Client: The target is a putative acetyltransferase, possibly just one domain of it: MDLLIKQTSMEDFRITENITREAFWNVYKPGCNEHLVLHNLRKSQSNIKELDLVAFYNDQIVGHIISTKAMVVDSQYKEYEVLCVGPLSVLPNFQKKGIGGRLLKESIEIARSLGFRGMILFGNPDYYHRFGFRNAKEFEITTKDFQNFEPFMALELFEKAFIDVRGRFIEDESFNVNEDELNEFEKQFPYKEKQITDTQLKM

The starting nanobody, numbered sequentially along its chain, is: QVQLVESGGGLVQVGGSLRLSCVVSGSNFGFFVVGWYRQAPGKRREMVADITGKGITNYAGSVKGRFTISRDNAKKTSYLQMNNVKPEDTGVYYCRLLSPKGYWGQGTQVTVSS

Consultant: Every structure and binding verdict here comes from computation rather than experiment.

Client: The first variant changes the binder's Phe31 to Lys, Arg96 to His, Ser99 to Leu and Lys101 to Leu. Phe31 lies against target Glu173 and Asn176, Arg96 pairs with Glu79, and Ser99 and Lys101 both engage Glu173. Is this a predicted improvement or regression?

Consultant: A large regression, with no reliable binding pose. Losing two salt bridges, a hydrogen bond and an aromatic contact together may be too much, though no single substitution can be blamed.

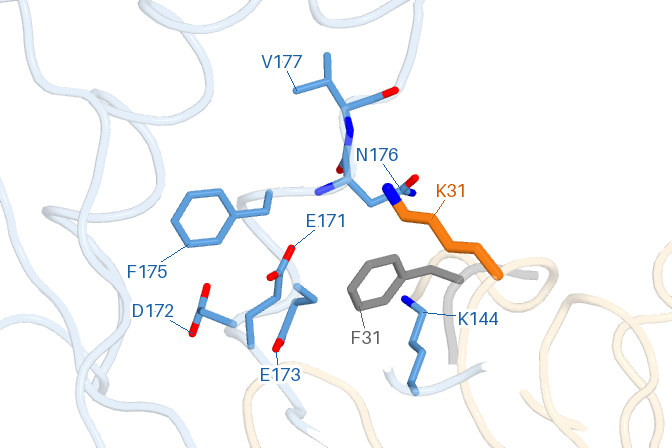
Phe31 to Lys overlaid on the starting pose near target Lys144, Glu173 and Asn176, with the old side chain gray, the new one orange and target residues blue. Throughout, dashed lines are the polar contacts of just the one model drawn; only those that persist from model to model count as bonds in the text.

Client: Next come Asn28 to Ser in CDR1 and, in CDR3, Leu98 to Ile, Ser99 to Gly and Pro100 to Val. Asn28 and Leu98 only graze the target, Ser99 hydrogen-bonds to its Glu173, and Pro100 rests on Ala70, Glu171 and Asp172. Would predicted binding stay the same?

Consultant: No, it would increase, so this becomes the working design. Ser28 hydrogen-bonds to target Asn176 and Val100 keeps the proline's contacts, while Gly99 and Lys101 let go of Glu173. A more flexible CDR3 may settle better, but the four substitutions share the credit.

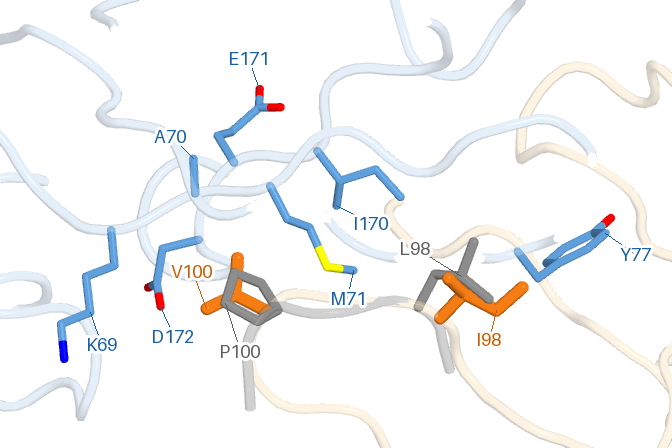
Pro100 to Val and Leu98 to Ile near target Ala70, Tyr77, Glu171 and Asp172.

Client: Does Ser28 to Val, at the residue now bonded to target Asn176, leave predicted binding unchanged?

Consultant: No, it drops sharply, and the model finds no convincing pose. Valine may suit this polar spot poorly, although one lost hydrogen bond hardly explains so large a fall.

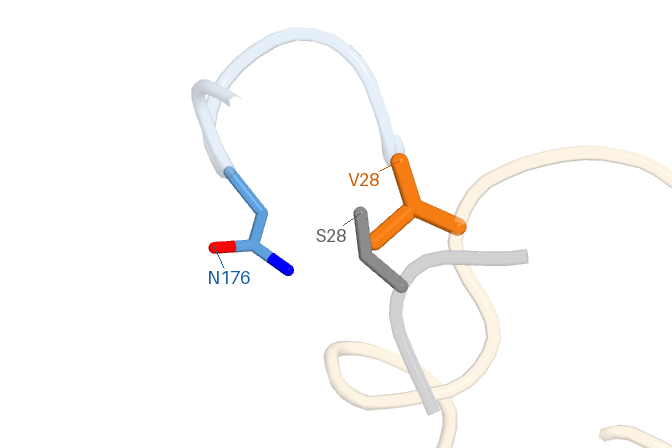
Ser28 to Val beside target Asn176.

Client: Val33 in CDR1 leans on target Lys144. What happens with Val33 to Ile?

Consultant: Predicted binding improves, and Ile33 joins the working design. It keeps Lys144 and also reaches target Arg168. Both have long hydrocarbon stems, and the extra carbon probably fills space beside them.

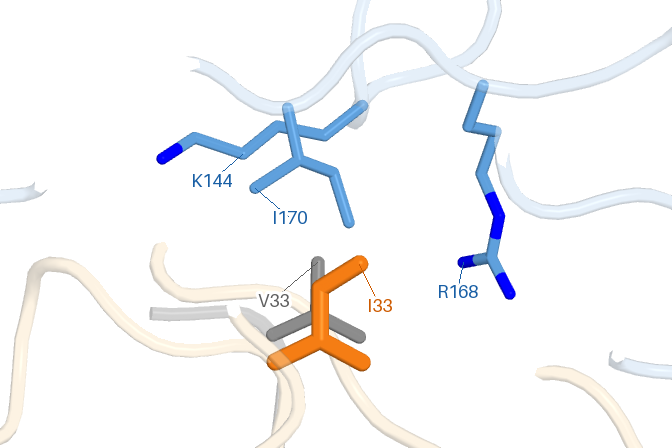
Val33 to Ile near target Lys144, Arg168 and Ile170.

Client: Arg96 in CDR3 forms a salt bridge with target Glu79. After Arg96 to Ser, is the binder expected to bind more or less avidly?

Consultant: Much less avidly, it seems. Serine is short and uncharged, and makes no lasting contact. The binder's Val100 and Lys101 also lose contacts, suggesting that the salt bridge holds the whole loop in place.

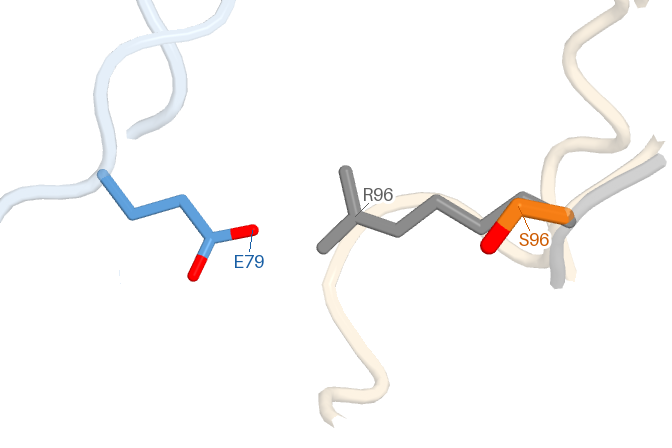
Arg96 to Ser opposite target Glu79.

Client: Gly99 just brushes target Met71 and Ile170. Tell me whether Gly99 to Gln affects predicted binding.

Consultant: It seems to: binding weakens. Gln99 hydrogen-bonds to the backbone of target Glu171 and touches Glu173, but Val100 loses Glu171 and Phe31 loses Asp172. Making room for the side chain apparently costs more than the new bond returns.

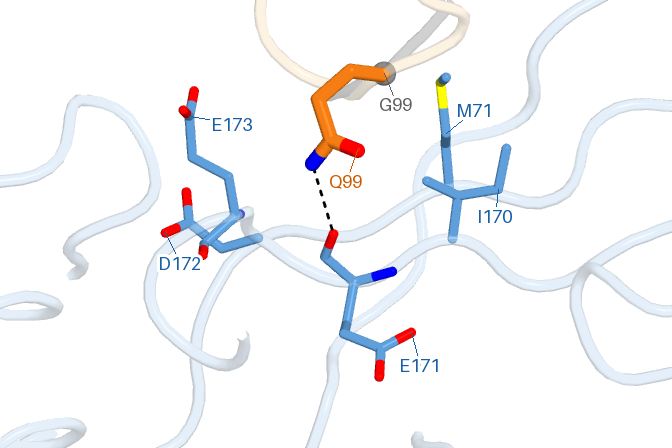
Gly99 to Gln near target Ile170, Glu171 and Glu173.

Client: Ile98 now sits against target Tyr77. Is Ile98 to Val a predicted improvement or regression?

Consultant: A large regression. Valine still meets Tyr77 and adds Val73, yet Val100 comes away from target Ala70 and Glu171, and Lys101 from Gln45. The shorter side chain may seat CDR3 differently, at the expense of its neighbors.

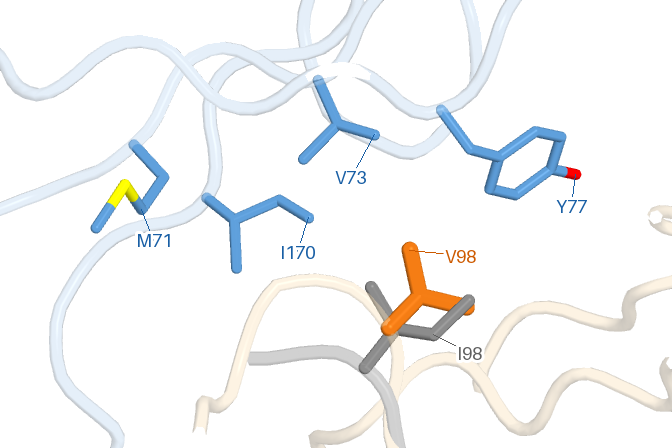
Ile98 to Val near target Met71, Val73 and Tyr77.

Client: Take Ser28 to Thr, Lys54 to Gly, Gly99 to Ser and Lys101 to Arg together. Ser28 now only skims target Asn176, Lys54 in CDR2 lies on Asp145, Gly99 makes little contact, and Lys101 touches Gln45. Would predicted binding remain the same?

Consultant: No, it would decrease. Arg101 gains salt bridges to target Asp172 and Glu173 and a hydrogen bond to Ser44, but Gly54 nearly abandons Asp145 and Val100 loses Glu171. The cause isn't isolated, but added charge pairs evidently don't guarantee a better prediction.

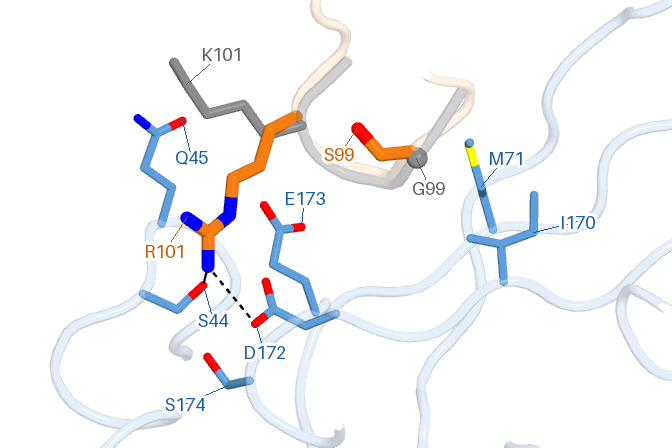
Lys101 to Arg and Gly99 to Ser near target Ser44, Asp172 and Glu173.

Client: Phe32 in CDR1 rests on target Glu173. Does Phe32 to Tyr leave predicted binding unchanged?

Consultant: Yes, essentially, so Phe32 stays. The ring keeps its contact, and the tyrosine adds a hydrogen bond to Glu173. That bond may merely replace ones both groups could make with water.

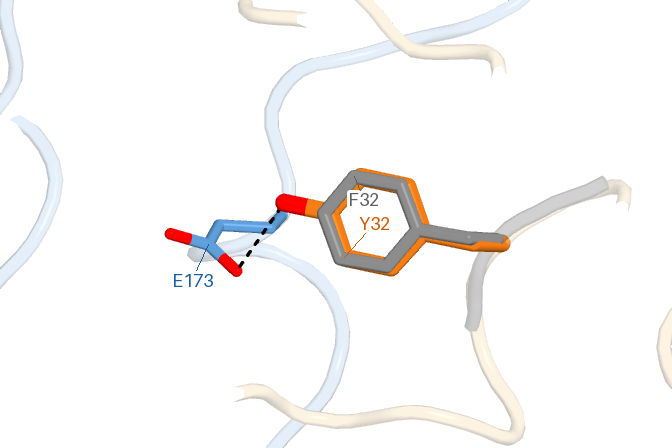
Phe32 to Tyr beside target Glu173.

Client: Ile56 in CDR2 covers target Asp145 and Phe146. What happens with Ile56 to Val?

Consultant: Predicted binding stays about level, and Ile56 is retained. Valine reaches both residues, so the extra carbon seems to matter little here.

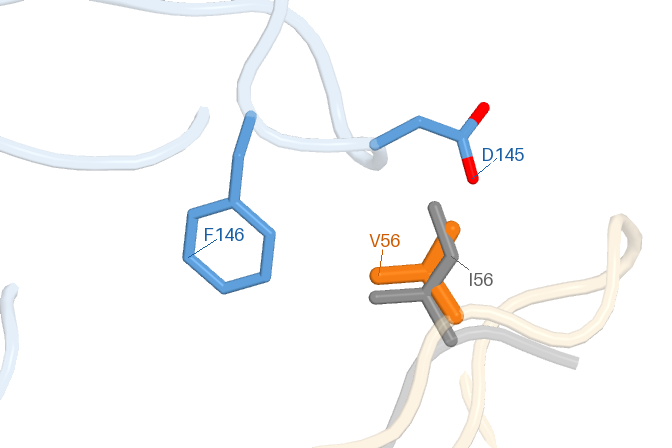
Ile56 to Val against target Asp145 and Phe146.

Client: Consider Ser28 to Pro, Phe31 to Pro, Ile33 to Thr and Gly99 to Lys. Ser28 and Gly99 make only faint contact, Ile33 meets target Lys144 and Arg168, and Phe31 lies on Asp172, Glu173 and Asn176, its backbone bonded to Lys144. Is binding expected to be more or less avid?

Consultant: Far less avid, with no dependable pose. Two prolines could distort CDR1, threonine shrinks a hydrophobic contact, and lysine could crowd CDR3. Any of these might contribute.

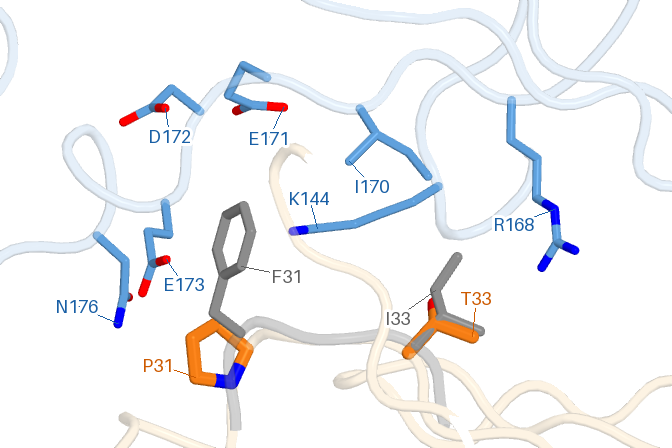
Phe31 to Pro and Ile33 to Thr overlaid on the working design's pose near target Lys144, Arg168 and Glu173.

Client: Tell me whether Ser28 to Gln alone, at that faint contact with target Asn176, affects predicted binding.

Consultant: It doesn't appear to, and Ser28 stays. Glutamine lies against Asn176 and hydrogen-bonds to both its side chain and backbone. Ordering a long, flexible side chain may cancel the gain.

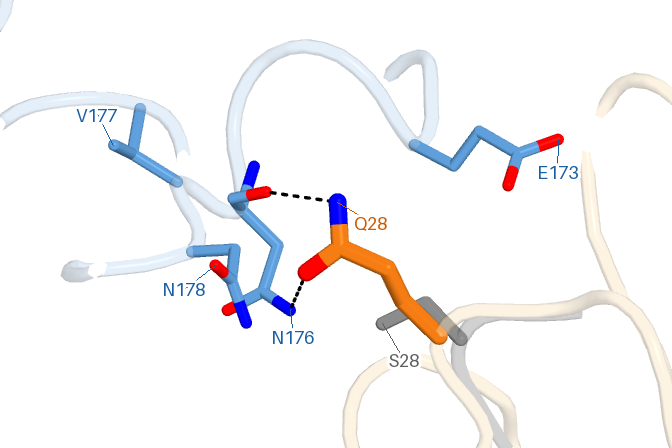
Ser28 to Gln near target Asn176, Val177 and Asn178.

Client: Is Ile33 to Tyr, where the binder meets target Lys144 and Arg168, a predicted improvement or regression?

Consultant: A large regression, leaving no credible pose. Since isoleucine does better than valine, the site seems to have room for one more carbon but not an aromatic ring.

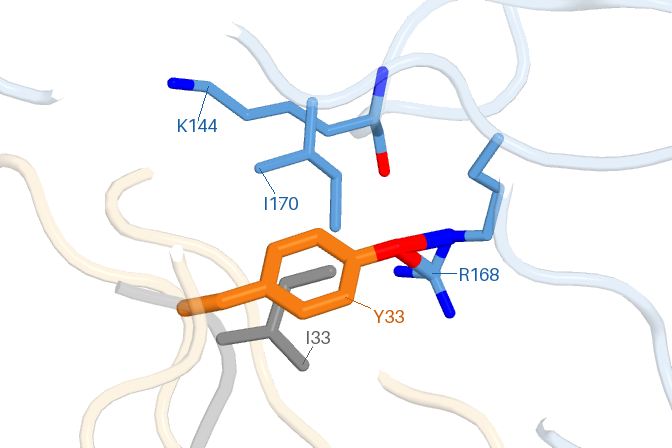
Ile33 to Tyr near target Lys144, Arg168 and Ile170.

Client: Phe31 spans target Asp172, Glu173 and Asn176. If Phe31 to Val were the only difference, would predicted binding remain the same?

Consultant: No, it would decrease. The backbone hydrogen bond to target Lys144 survives, as does the Asn176 contact, but valine misses Asp172 and Glu173. The ring's broad surface is probably what counts.

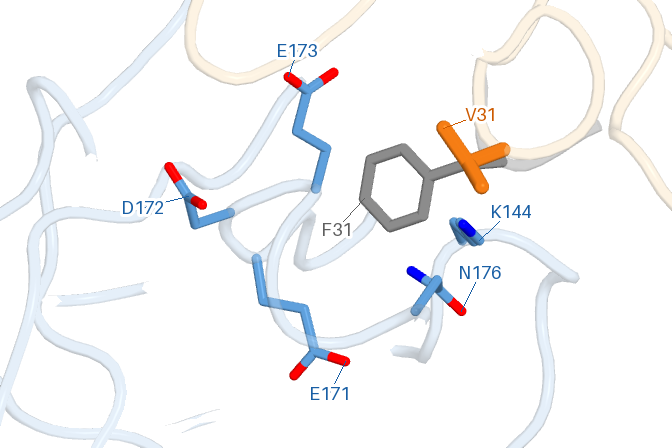
Phe31 to Val near target Lys144, Asp172, Glu173 and Asn176.

Client: Does Phe32 to Met, replacing the ring on target Glu173, leave predicted binding unchanged?

Consultant: No, it goes down. Methionine hardly reaches Glu173, while Phe31 loses target Asp172 and Glu173 and Val100 loses Glu171. As tyrosine is tolerated, a rigid ring here probably supports the surrounding residues too.

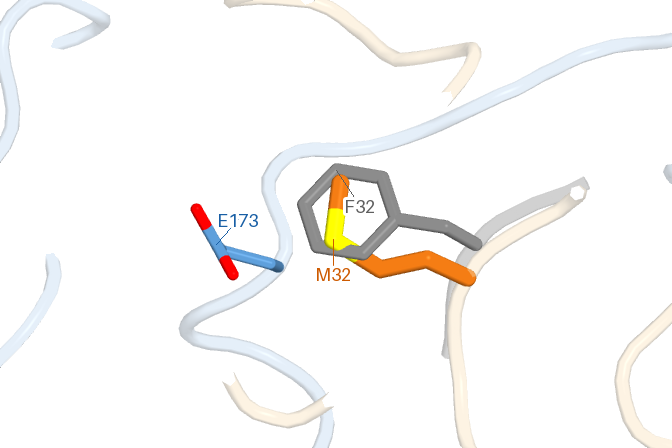
Phe32 to Met beside target Glu173.

Client: What happens with Ile98 to Leu, restoring the original residue at the contact with target Tyr77?

Consultant: Predicted binding deteriorates. Leucine still touches Tyr77 and the binder's Tyr103 gains a hydrogen bond to target Glu173, but Val100 loses Glu171. With valine also worse, both the length and the branching of isoleucine seem to matter.

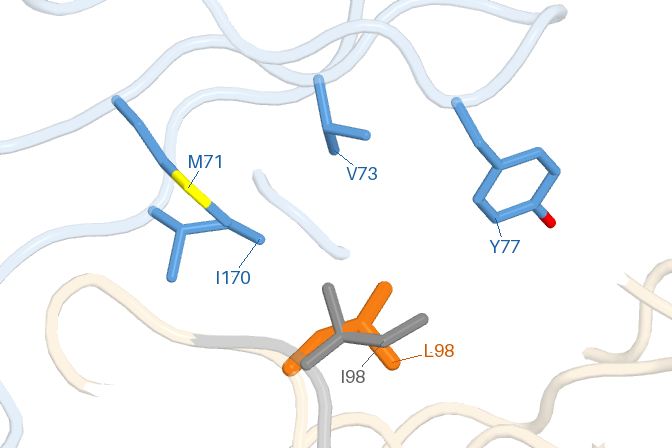
Ile98 to Leu near target Met71, Val73 and Tyr77.

Client: Asn58 in CDR2, originally hydrogen-bonded to target Tyr77, now leans on Phe146. After Asn58 to Ile, is binding expected to be more or less avid?

Consultant: More avid, it seems, and Ile58 enters the working design. It keeps the Phe146 contact, and the binder's Tyr103 regains its hydrogen bond to Glu173. A hydrocarbon side chain is probably a better neighbor for that ring than a polar amide.

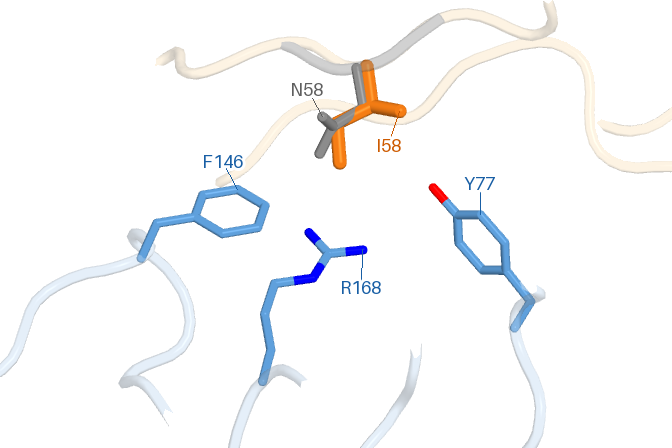
Asn58 to Ile near target Tyr77, Phe146 and Arg168.

Client: Asp50 in CDR2 hydrogen-bonds to target Tyr77 and forms a salt bridge with Arg168. Tell me whether Asp50 to Glu affects predicted binding.

Consultant: It seems to: binding weakens greatly. Glutamate keeps both interactions, but the binder's Ile33 loses Arg168. The longer side chain may displace that arginine, though the contacts don't fully explain the size of the drop.

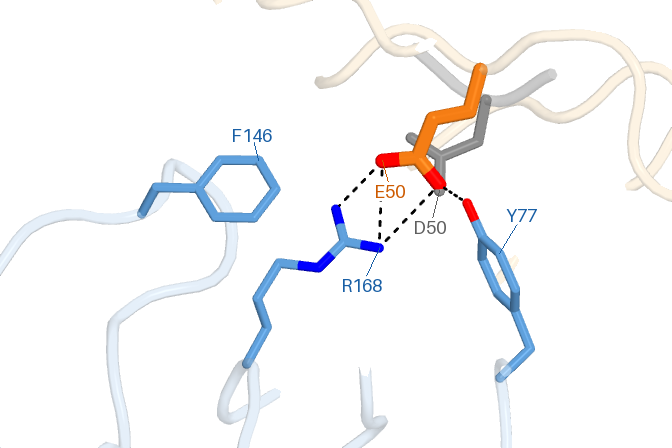
Asp50 to Glu near target Tyr77, Phe146 and Arg168.

Client: Which design comes out best overall?

Consultant: The one combining Asn28 to Ser, Val33 to Ile, Asn58 to Ile, Leu98 to Ile, Ser99 to Gly and Pro100 to Val. It is predicted to bind far better than the start, with a confidently modelled interface: QVQLVESGGGLVQVGGSLRLSCVVSGSSFGFFIVGWYRQAPGKRREMVADITGKGITIYAGSVKGRFTISRDNAKKTSYLQMNNVKPEDTGVYYCRLIGVKGYWGQGTQVTVSS

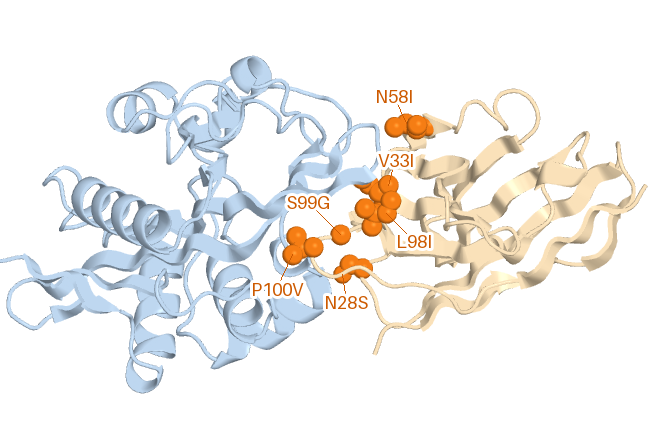
The final complex, with the target pale blue, the binder pale orange and side chains that differ from the start as orange spheres.

Client: So what does this target want from a binder?

Consultant: The predictions favor two charged anchors: the binder's Arg96 against target Glu79, and the short Asp50 against Arg168 and Tyr77. Around them they favor closely fitted hydrophobic side chains: Ile33 on Lys144 and Arg168, Ile98 on Tyr77, and Ile58 on Phe146, with isoleucine or valine at 56.

Along the target's acidic stretch from Glu171 to Glu173, they favor Phe31 and an aromatic ring at 32. Glycine suits binder position 99, and Val100 loses contact with Glu171 in many of the weaker variants. Position 28 accepts polar serine or glutamine.

They disfavor removing the Arg96 charge, lengthening Asp50, and placing valine at 28, tyrosine at 33 or glutamine at 99. Even leucine or valine at 98 is costly. Extra hydrogen bonds at 28, 32 and 99 bring no predicted gain, so this surface appears to reward a precise fit more than added polar contacts.